# A nanobody interface with MacpA

The target was MacpA, a protein from bacteria of the phylum Pseudomonadota. The site consisted mostly of helical surface, much of it near the C-terminus of the chain shown, together with a few loop residues.

Target sequence: MNPERRNMYMEEIYTFVVSTLASSCKVQPGDIEPTTNLFADLGIDSVDFLDAVFCIEKHYDIRIPVGQWMSAVNEGNAAMTDYFVMEHFVAQIAARAAASA

Starting nanobody: QVQLQESGGGLVQAGGSLRLSCTTSGRTSRILLESWFRQAPGEEREFVGAIVPVNDDTYYADSVKGRFTISRDNAKNTFYLQMNSLKTEDTAVYYCAAGDAGRYYSRTGGYGYWGQGTQVTVSS

Here is the predicted structure of the unmutated complex.
């Protein structure tokens, strides 16, 4: 695999996720920054977020286990910010897309 | 900028173990994804595994699951690939790679950071 394609793949994932969140969650793309907390900063509801997750899953042919992430948070094994800050969210997607390819 | 350097490659018998290291330097506080890739002669570079620094979640290609483990030492700016139960088909040049937050903000396009590679040769 060409190293340049891998790095562009990360950047492309961020851009796609911004577009998908803006569309599914009815927020402005300009309100989304790498450090944005998707729930605390944007006020999106969970149904719209899950719709965005579904679109991302289809696009990359991956599973994003939001339920497992929330369980880990509720059990004290993870922080909400581990998964739901924009740049952390994108990194998780990128890792899963690379692993499933 | 971030620079990566692999170390720990070499010759090992099938069934043996080897640990690779990737030392990162420069503006490392923005690294969001750390990965290992490998390339055998005449093959395309293939993903081996990754670790997500924020919570140490790990991901592996099917061909290495259960045999390879990725870990980090944040104090040393180093991440590792522990390779166990090595097979001759694991013979390759192994590369470490990192993706950082700067690439999401930069207008220069999305080159990540790559090491120069370290050779791993597994003999039968």
């Amino acid at each position: 695999m060409n190293p340049e394609r891998r790095n562009m793949y990360m950047e492309e994932i961020y851009t796609f996720v911004v577009s998908t969140l803006a569309s599914s969650c009815k927020v402005q793309p300009g309100d989304i920054e790498p450090t944005t907390n998707l729930f605390a900063d944007l006020g999106i509801d969970s149904v719209d977020f899950l719709d965005a997750v579904f679109c991302i899953e289809k696009h990359y042919d991956i599973r994003i286990p939001v339920g497992q992430w929330m369980s880990a948070v509720n059990e004290g094994n993870a922080a909400m910010t581990d998964y739901f800050v924009m740049e952390h969210f994108v990194a998780q997607i990128a890792a899963r897309a690379a692993a499933s390819a | 900028q971030v620079q990566l350097q692999e170390s720990g490659g070499g010759l090992v018998q099938a069934g043996g173990s080897l640990r690779l290291s990737c030392t990162t330097s420069g503006r490392t506080s923005r690294i969001l994804l750390e990965s290992w890739f490998r390339q055998a002669p005449g093959e395309e570079r293939e993903f081996v595994g990754a670790i997500v620094p924020v919570n140490d979640d790990t991901y592996y290609a099917d061909s290495v699951k259960g045999r390879f483990t990725i870990s980090r030492d944040n104090a040393k700016n180093t991440f590792y690939l522990q390779m166990n139960s090595l097979k001759t088909e694991d013979t390759a040049v192994y590369y470490c790679a990192a993706g950082d937050a700067g690439r999401y903000y930069s207008r220069t396009g999305g080159y990540g950071y790559w090491g120069q590679g370290t050779q791993v040769t597994v003999s039968s």

Every structure here was computed, and the effect of each substitution was judged from the modelled interface rather than measured. Numbering runs sequentially along each chain, not by an antibody scheme.

Initially, the nanobody's CDR2 lay against target Asp82, Tyr83, His88, Gln92, Ala95 and Arg96. CDR1 met target Glu87 and Ala95, CDR3 reached target Met10, Tyr14, Pro34 and Val90, and framework Phe47 covered target Ala98 and Ala99. Each variant was compared with its parent, the best design up to that point.

## CDR3 position 111

Y111K replaced a binder tyrosine that grazed target Asn7. Predicted binding was stronger than the parent's, and the substitution was carried forward. The nanobody shifted, and its Lys111 rested against target Glu11. The charges were complementary, but removing the tyrosine may simply have allowed a better overall fit.

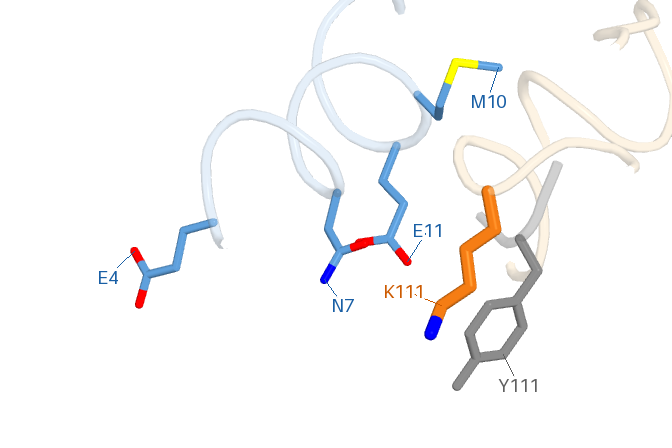
Y111K, with the old side chain in gray, the new one in orange, and target Glu4, Asn7, Met10 and Glu11 in blue. Each close-up shows one of several predicted models, with close polar atoms joined by dashes; the discussion ignores those that don't recur across predictions.

## CDR2 and the C-terminal helical surface

V52T added a hydroxyl where binder Val52 lightly touched target Ala91, Gln92 and Ala95. The variant was predicted to bind about as tightly as the parent, which was retained. Thr52 sat against target Ala91, while binder Tyr59 lost its hydrogen bond to target Arg96. Threonine's valine-like shape probably made it tolerable.

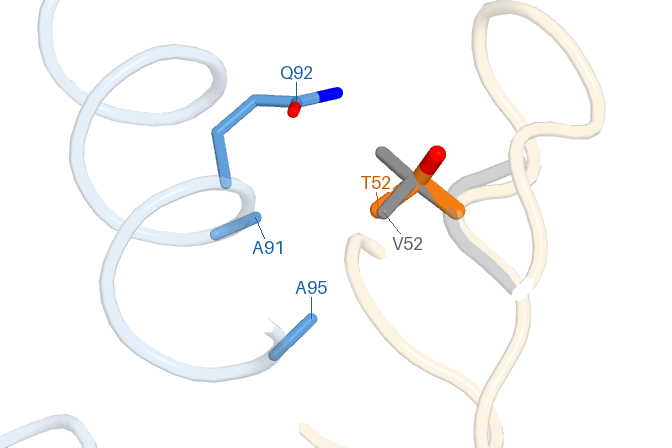
V52T beside target Ala91, Gln92 and Ala95.

V52N put an amide in place of the same valine. By the model's reckoning, this was a far weaker binder. No reliable arrangement of the complex emerged, so contacts could not explain the loss. An amide may be costly to strip of water beside alanine methyl groups.

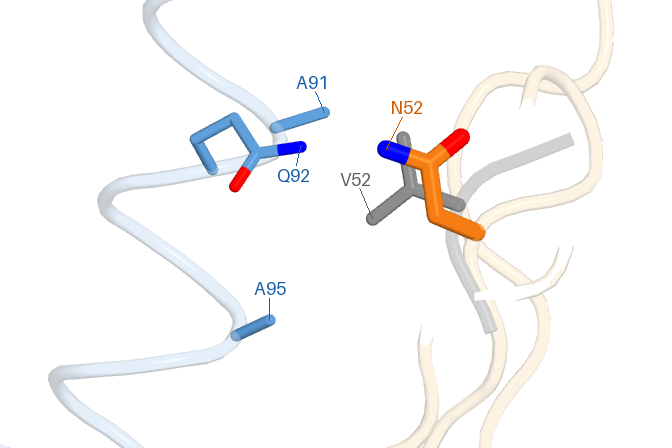
V52N with target Ala91, Gln92 and Ala95.

V52L lengthened that loosely fitting valine while keeping it nonpolar. Predicted binding went up, and this variant became the parent. Leu52 nestled against target Ala91 and Gln92, suggesting that the extra carbon closed a small gap over the helix.

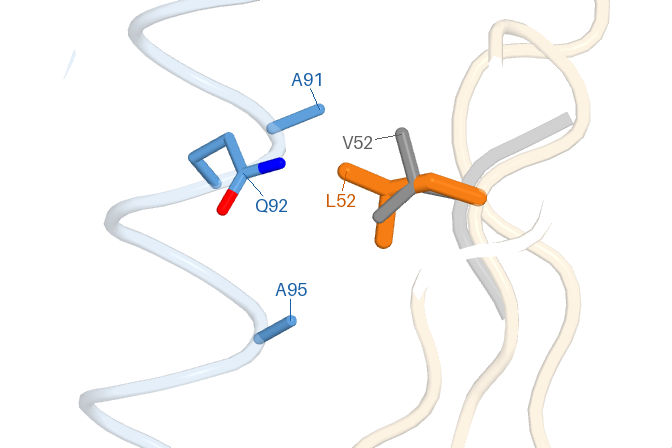
V52L near target Ala91, Gln92 and Ala95.

N55Y placed an aromatic ring where binder Asn55 brushed target Asp82, Tyr83 and Gln92. Computed binding was far weaker than the parent's, so asparagine stayed. The nanobody could not be placed with confidence; possibly the ring was too large for the space.

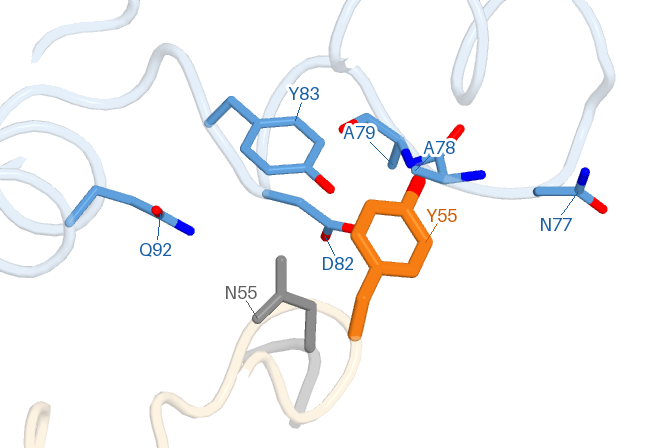
N55Y laid onto the parent's pose, with target residues including Asp82, Tyr83 and Gln92.

## The CDR1 and CDR3 side of the site

R30Y replaced the CDR1 arginine that formed a salt bridge with target Glu87. The variant was expected to bind less tightly than the parent and was set aside. Tyr30 found no lasting contact, and the missing charge pair was the likely cost.

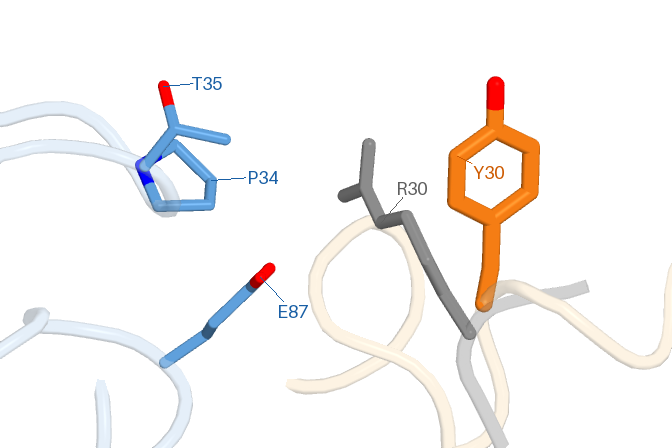
R30Y with target Pro34, Thr35 and Glu87.

Y105L exchanged a CDR3 tyrosine that lay against target Met10. The model rated this a weaker binder, and tyrosine was kept. Leu105 only skimmed target Met10, Tyr14 and Pro34. A broad ring presumably covered this largely nonpolar patch better than a shorter, branched chain.

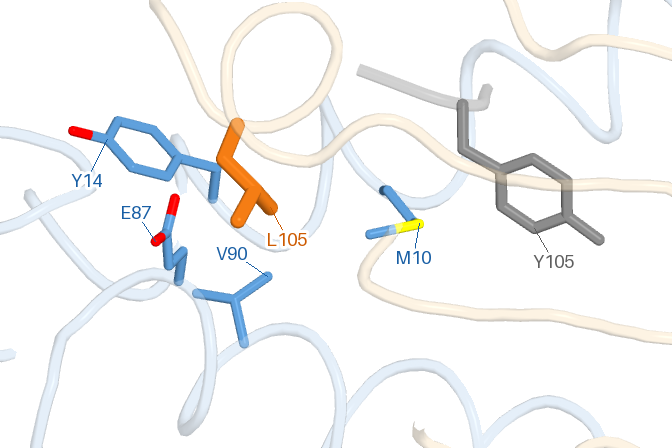
Y105L, with the parent laid onto the new pose, beside target Met10, Tyr14, Glu87 and Val90.

K111V shortened and neutralized binder Lys111, which in this parent only grazed target Tyr9. Predicted binding was flat, and lysine remained. The nanobody shifted and Val111 made no persistent contact, implying that a positive charge here was dispensable.

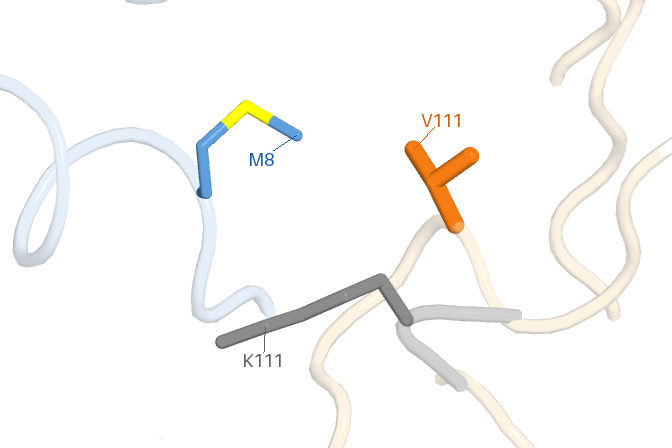
K111V near target Met8, with the parent laid onto the new pose.

K111W put a large aromatic group in place of the same lightly engaged lysine. Modelled binding was on par with that of the parent, which again stood. Trp111 lay against target Met8 and Ala98 without evident benefit. Three very different residues thus served equally, and the contacts did not explain why tyrosine had fared worse.

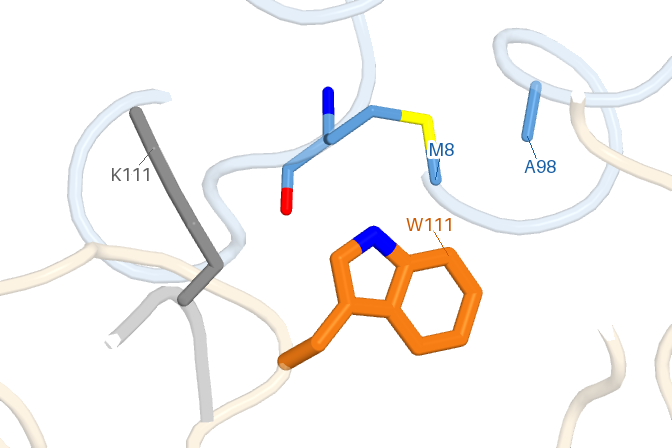
K111W near target Met8 and Ala98, with the parent laid onto the new pose.

## Around target Glu87, His88 and Gln92

D57N removed the charge from CDR2 Asp57, which hydrogen-bonded to target Gln92. The variant was predicted to bind far less tightly and was dropped. Asn57 made only glancing contact with target Tyr83 and Gln92. Because size hardly changed, the carboxylate itself probably mattered, as a hydrogen-bond acceptor and perhaps as a negative charge near target Arg96.

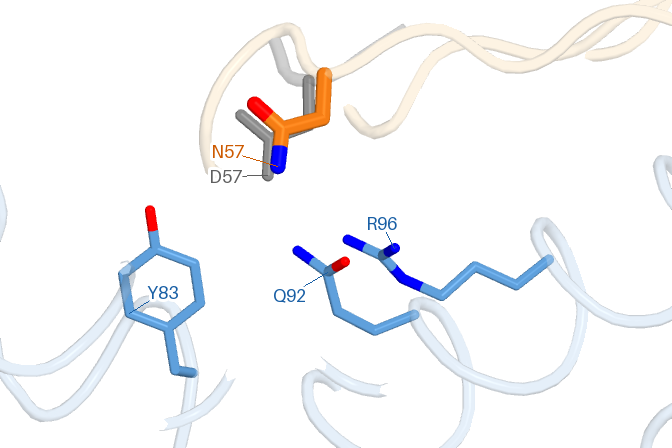
D57N with target Tyr83, Gln92 and Arg96.

V54Q replaced a CDR2 valine that rested on target His88. In the model's estimate, this was a much weaker binder, so valine stayed. Gln54 still lay against the histidine, leaving the loss unexplained by contacts alone. A longer, polar chain may have been harder to bury there.

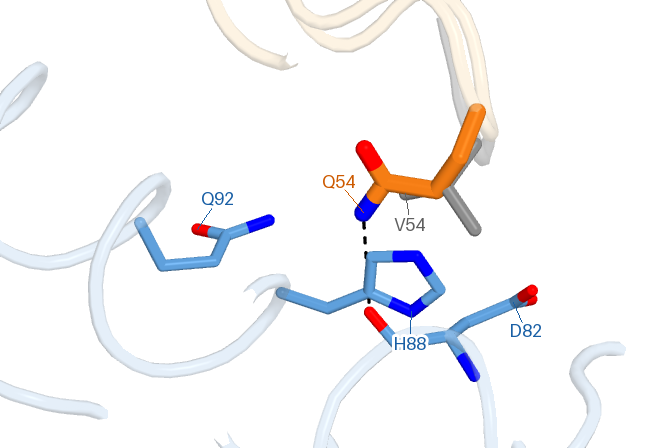
V54Q beside target Asp82, His88 and Gln92.

R30A cut binder Arg30, the salt-bridge partner of target Glu87, back to a methyl group. Computed binding went down, and arginine was retained. Ala30 had no stable contact, and the nanobody moved. Losses with both a large and a small neutral residue pointed to the charge pair as the useful feature.

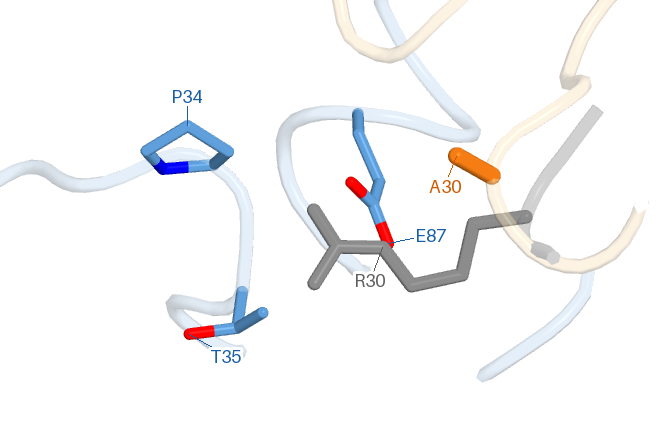
R30A with target Pro34, Thr35 and Glu87.

D57Q put a longer, neutral amide where binder Asp57 bonded to target Gln92. Predicted binding was far weaker than the parent's, and the substitution was not kept. Gln57 preserved that hydrogen bond, but the nanobody shifted and its Tyr59 lost the bond to target Arg96. A hydrogen bond apparently could not make up for aspartate's charge and short reach.

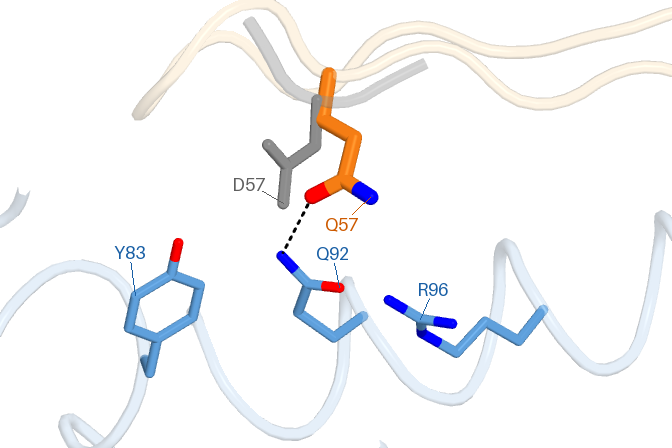
D57Q near target Tyr83, Gln92 and Arg96.

D57Y exchanged the same hydrogen-bonding aspartate for an aromatic residue. This variant was expected to bind far less tightly, and the parent stood. The model settled on no dependable placement. Lost charge, common to all three substitutions here, was a plausible cause, perhaps compounded by bulk.

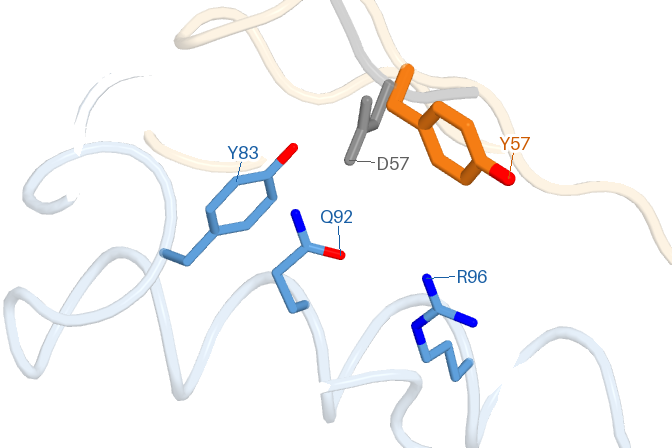
D57Y with target Tyr83, Gln92 and Arg96.

## CDR3 and the target's N-terminal region

G99F and Y104V were made together. Binder Gly99 had no consistent contact, whereas Tyr104 lay against target Met10 and Tyr14. By the model's reckoning, the variant was a stronger binder, and both substitutions were carried forward. Phe99 now pressed against target Met10, while Val104 had no lasting contact. The methionine may have been better served by a ring from the new position, but neither substitution was tested alone.

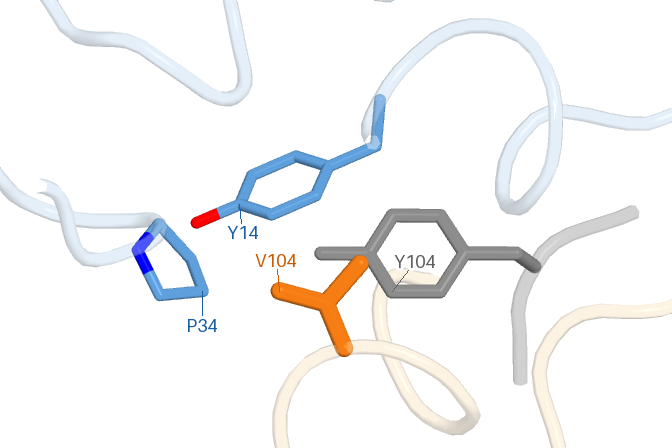
Y104V near target Tyr14 and Pro34, with the parent laid onto the new pose.

R107G removed a CDR3 side chain that had no regular partner on the target. Predicted binding went up, and the substitution was kept. The backbone of Gly107 hydrogen-bonded to target Glu11. Glycine's flexibility probably let the loop turn its main chain toward that residue.

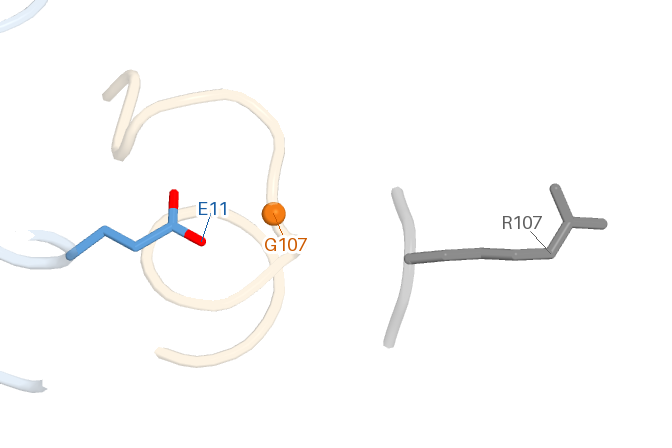
R107G beside target Glu11, with the parent laid onto the new pose.

## The interface as a whole

The best design combined V52L, G99F, Y104V, R107G and Y111K. It was predicted to bind far more strongly than the starting nanobody, with a confidently modelled interface.

Final sequence: QVQLQESGGGLVQAGGSLRLSCTTSGRTSRILLESWFRQAPGEEREFVGAILPVNDDTYYADSVKGRFTISRDNAKNTFYLQMNSLKTEDTAVYYCAAFDAGRVYSGTGGKGYWGQGTQVTVSS

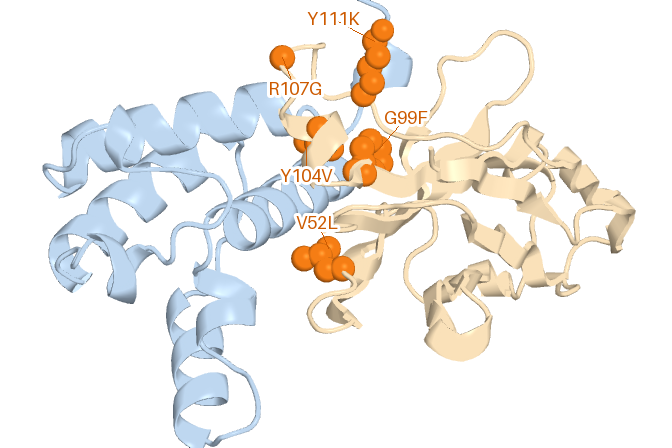
The final complex, with the target in pale blue, the binder in pale orange, and side chains that differ from the start as orange spheres.

On the C-terminal helical surface, the predictions favored closely fitted side chains: binder Leu52 over target Ala91 and Gln92, compact Val54 on target His88, and small Asn55 beside target Asp82. They also favored two charged binder residues, Asp57 bonded to target Gln92 and Arg30 paired with target Glu87. Binder Tyr59 and Phe47 added aromatic contacts, though neither was varied.

Toward the target's N-terminus, the predictions favored aromatic cover and a flexible loop. In the final complex, binder Phe99 met target Met8 and Met10, Val104 also reached that Met10, and Tyr105 lay on target Tyr14 and Pro34. The backbones of binder Gly107, Gly109 and Gly110 bonded to target Glu11, while binder position 111 had accepted lysine, valine or tryptophan alike.

In the binder, the predictions argued against amides at 52 or 54, a bulky ring at 55, leucine in place of the ring at 105, and loss of the charge at 30 or, especially, at 57.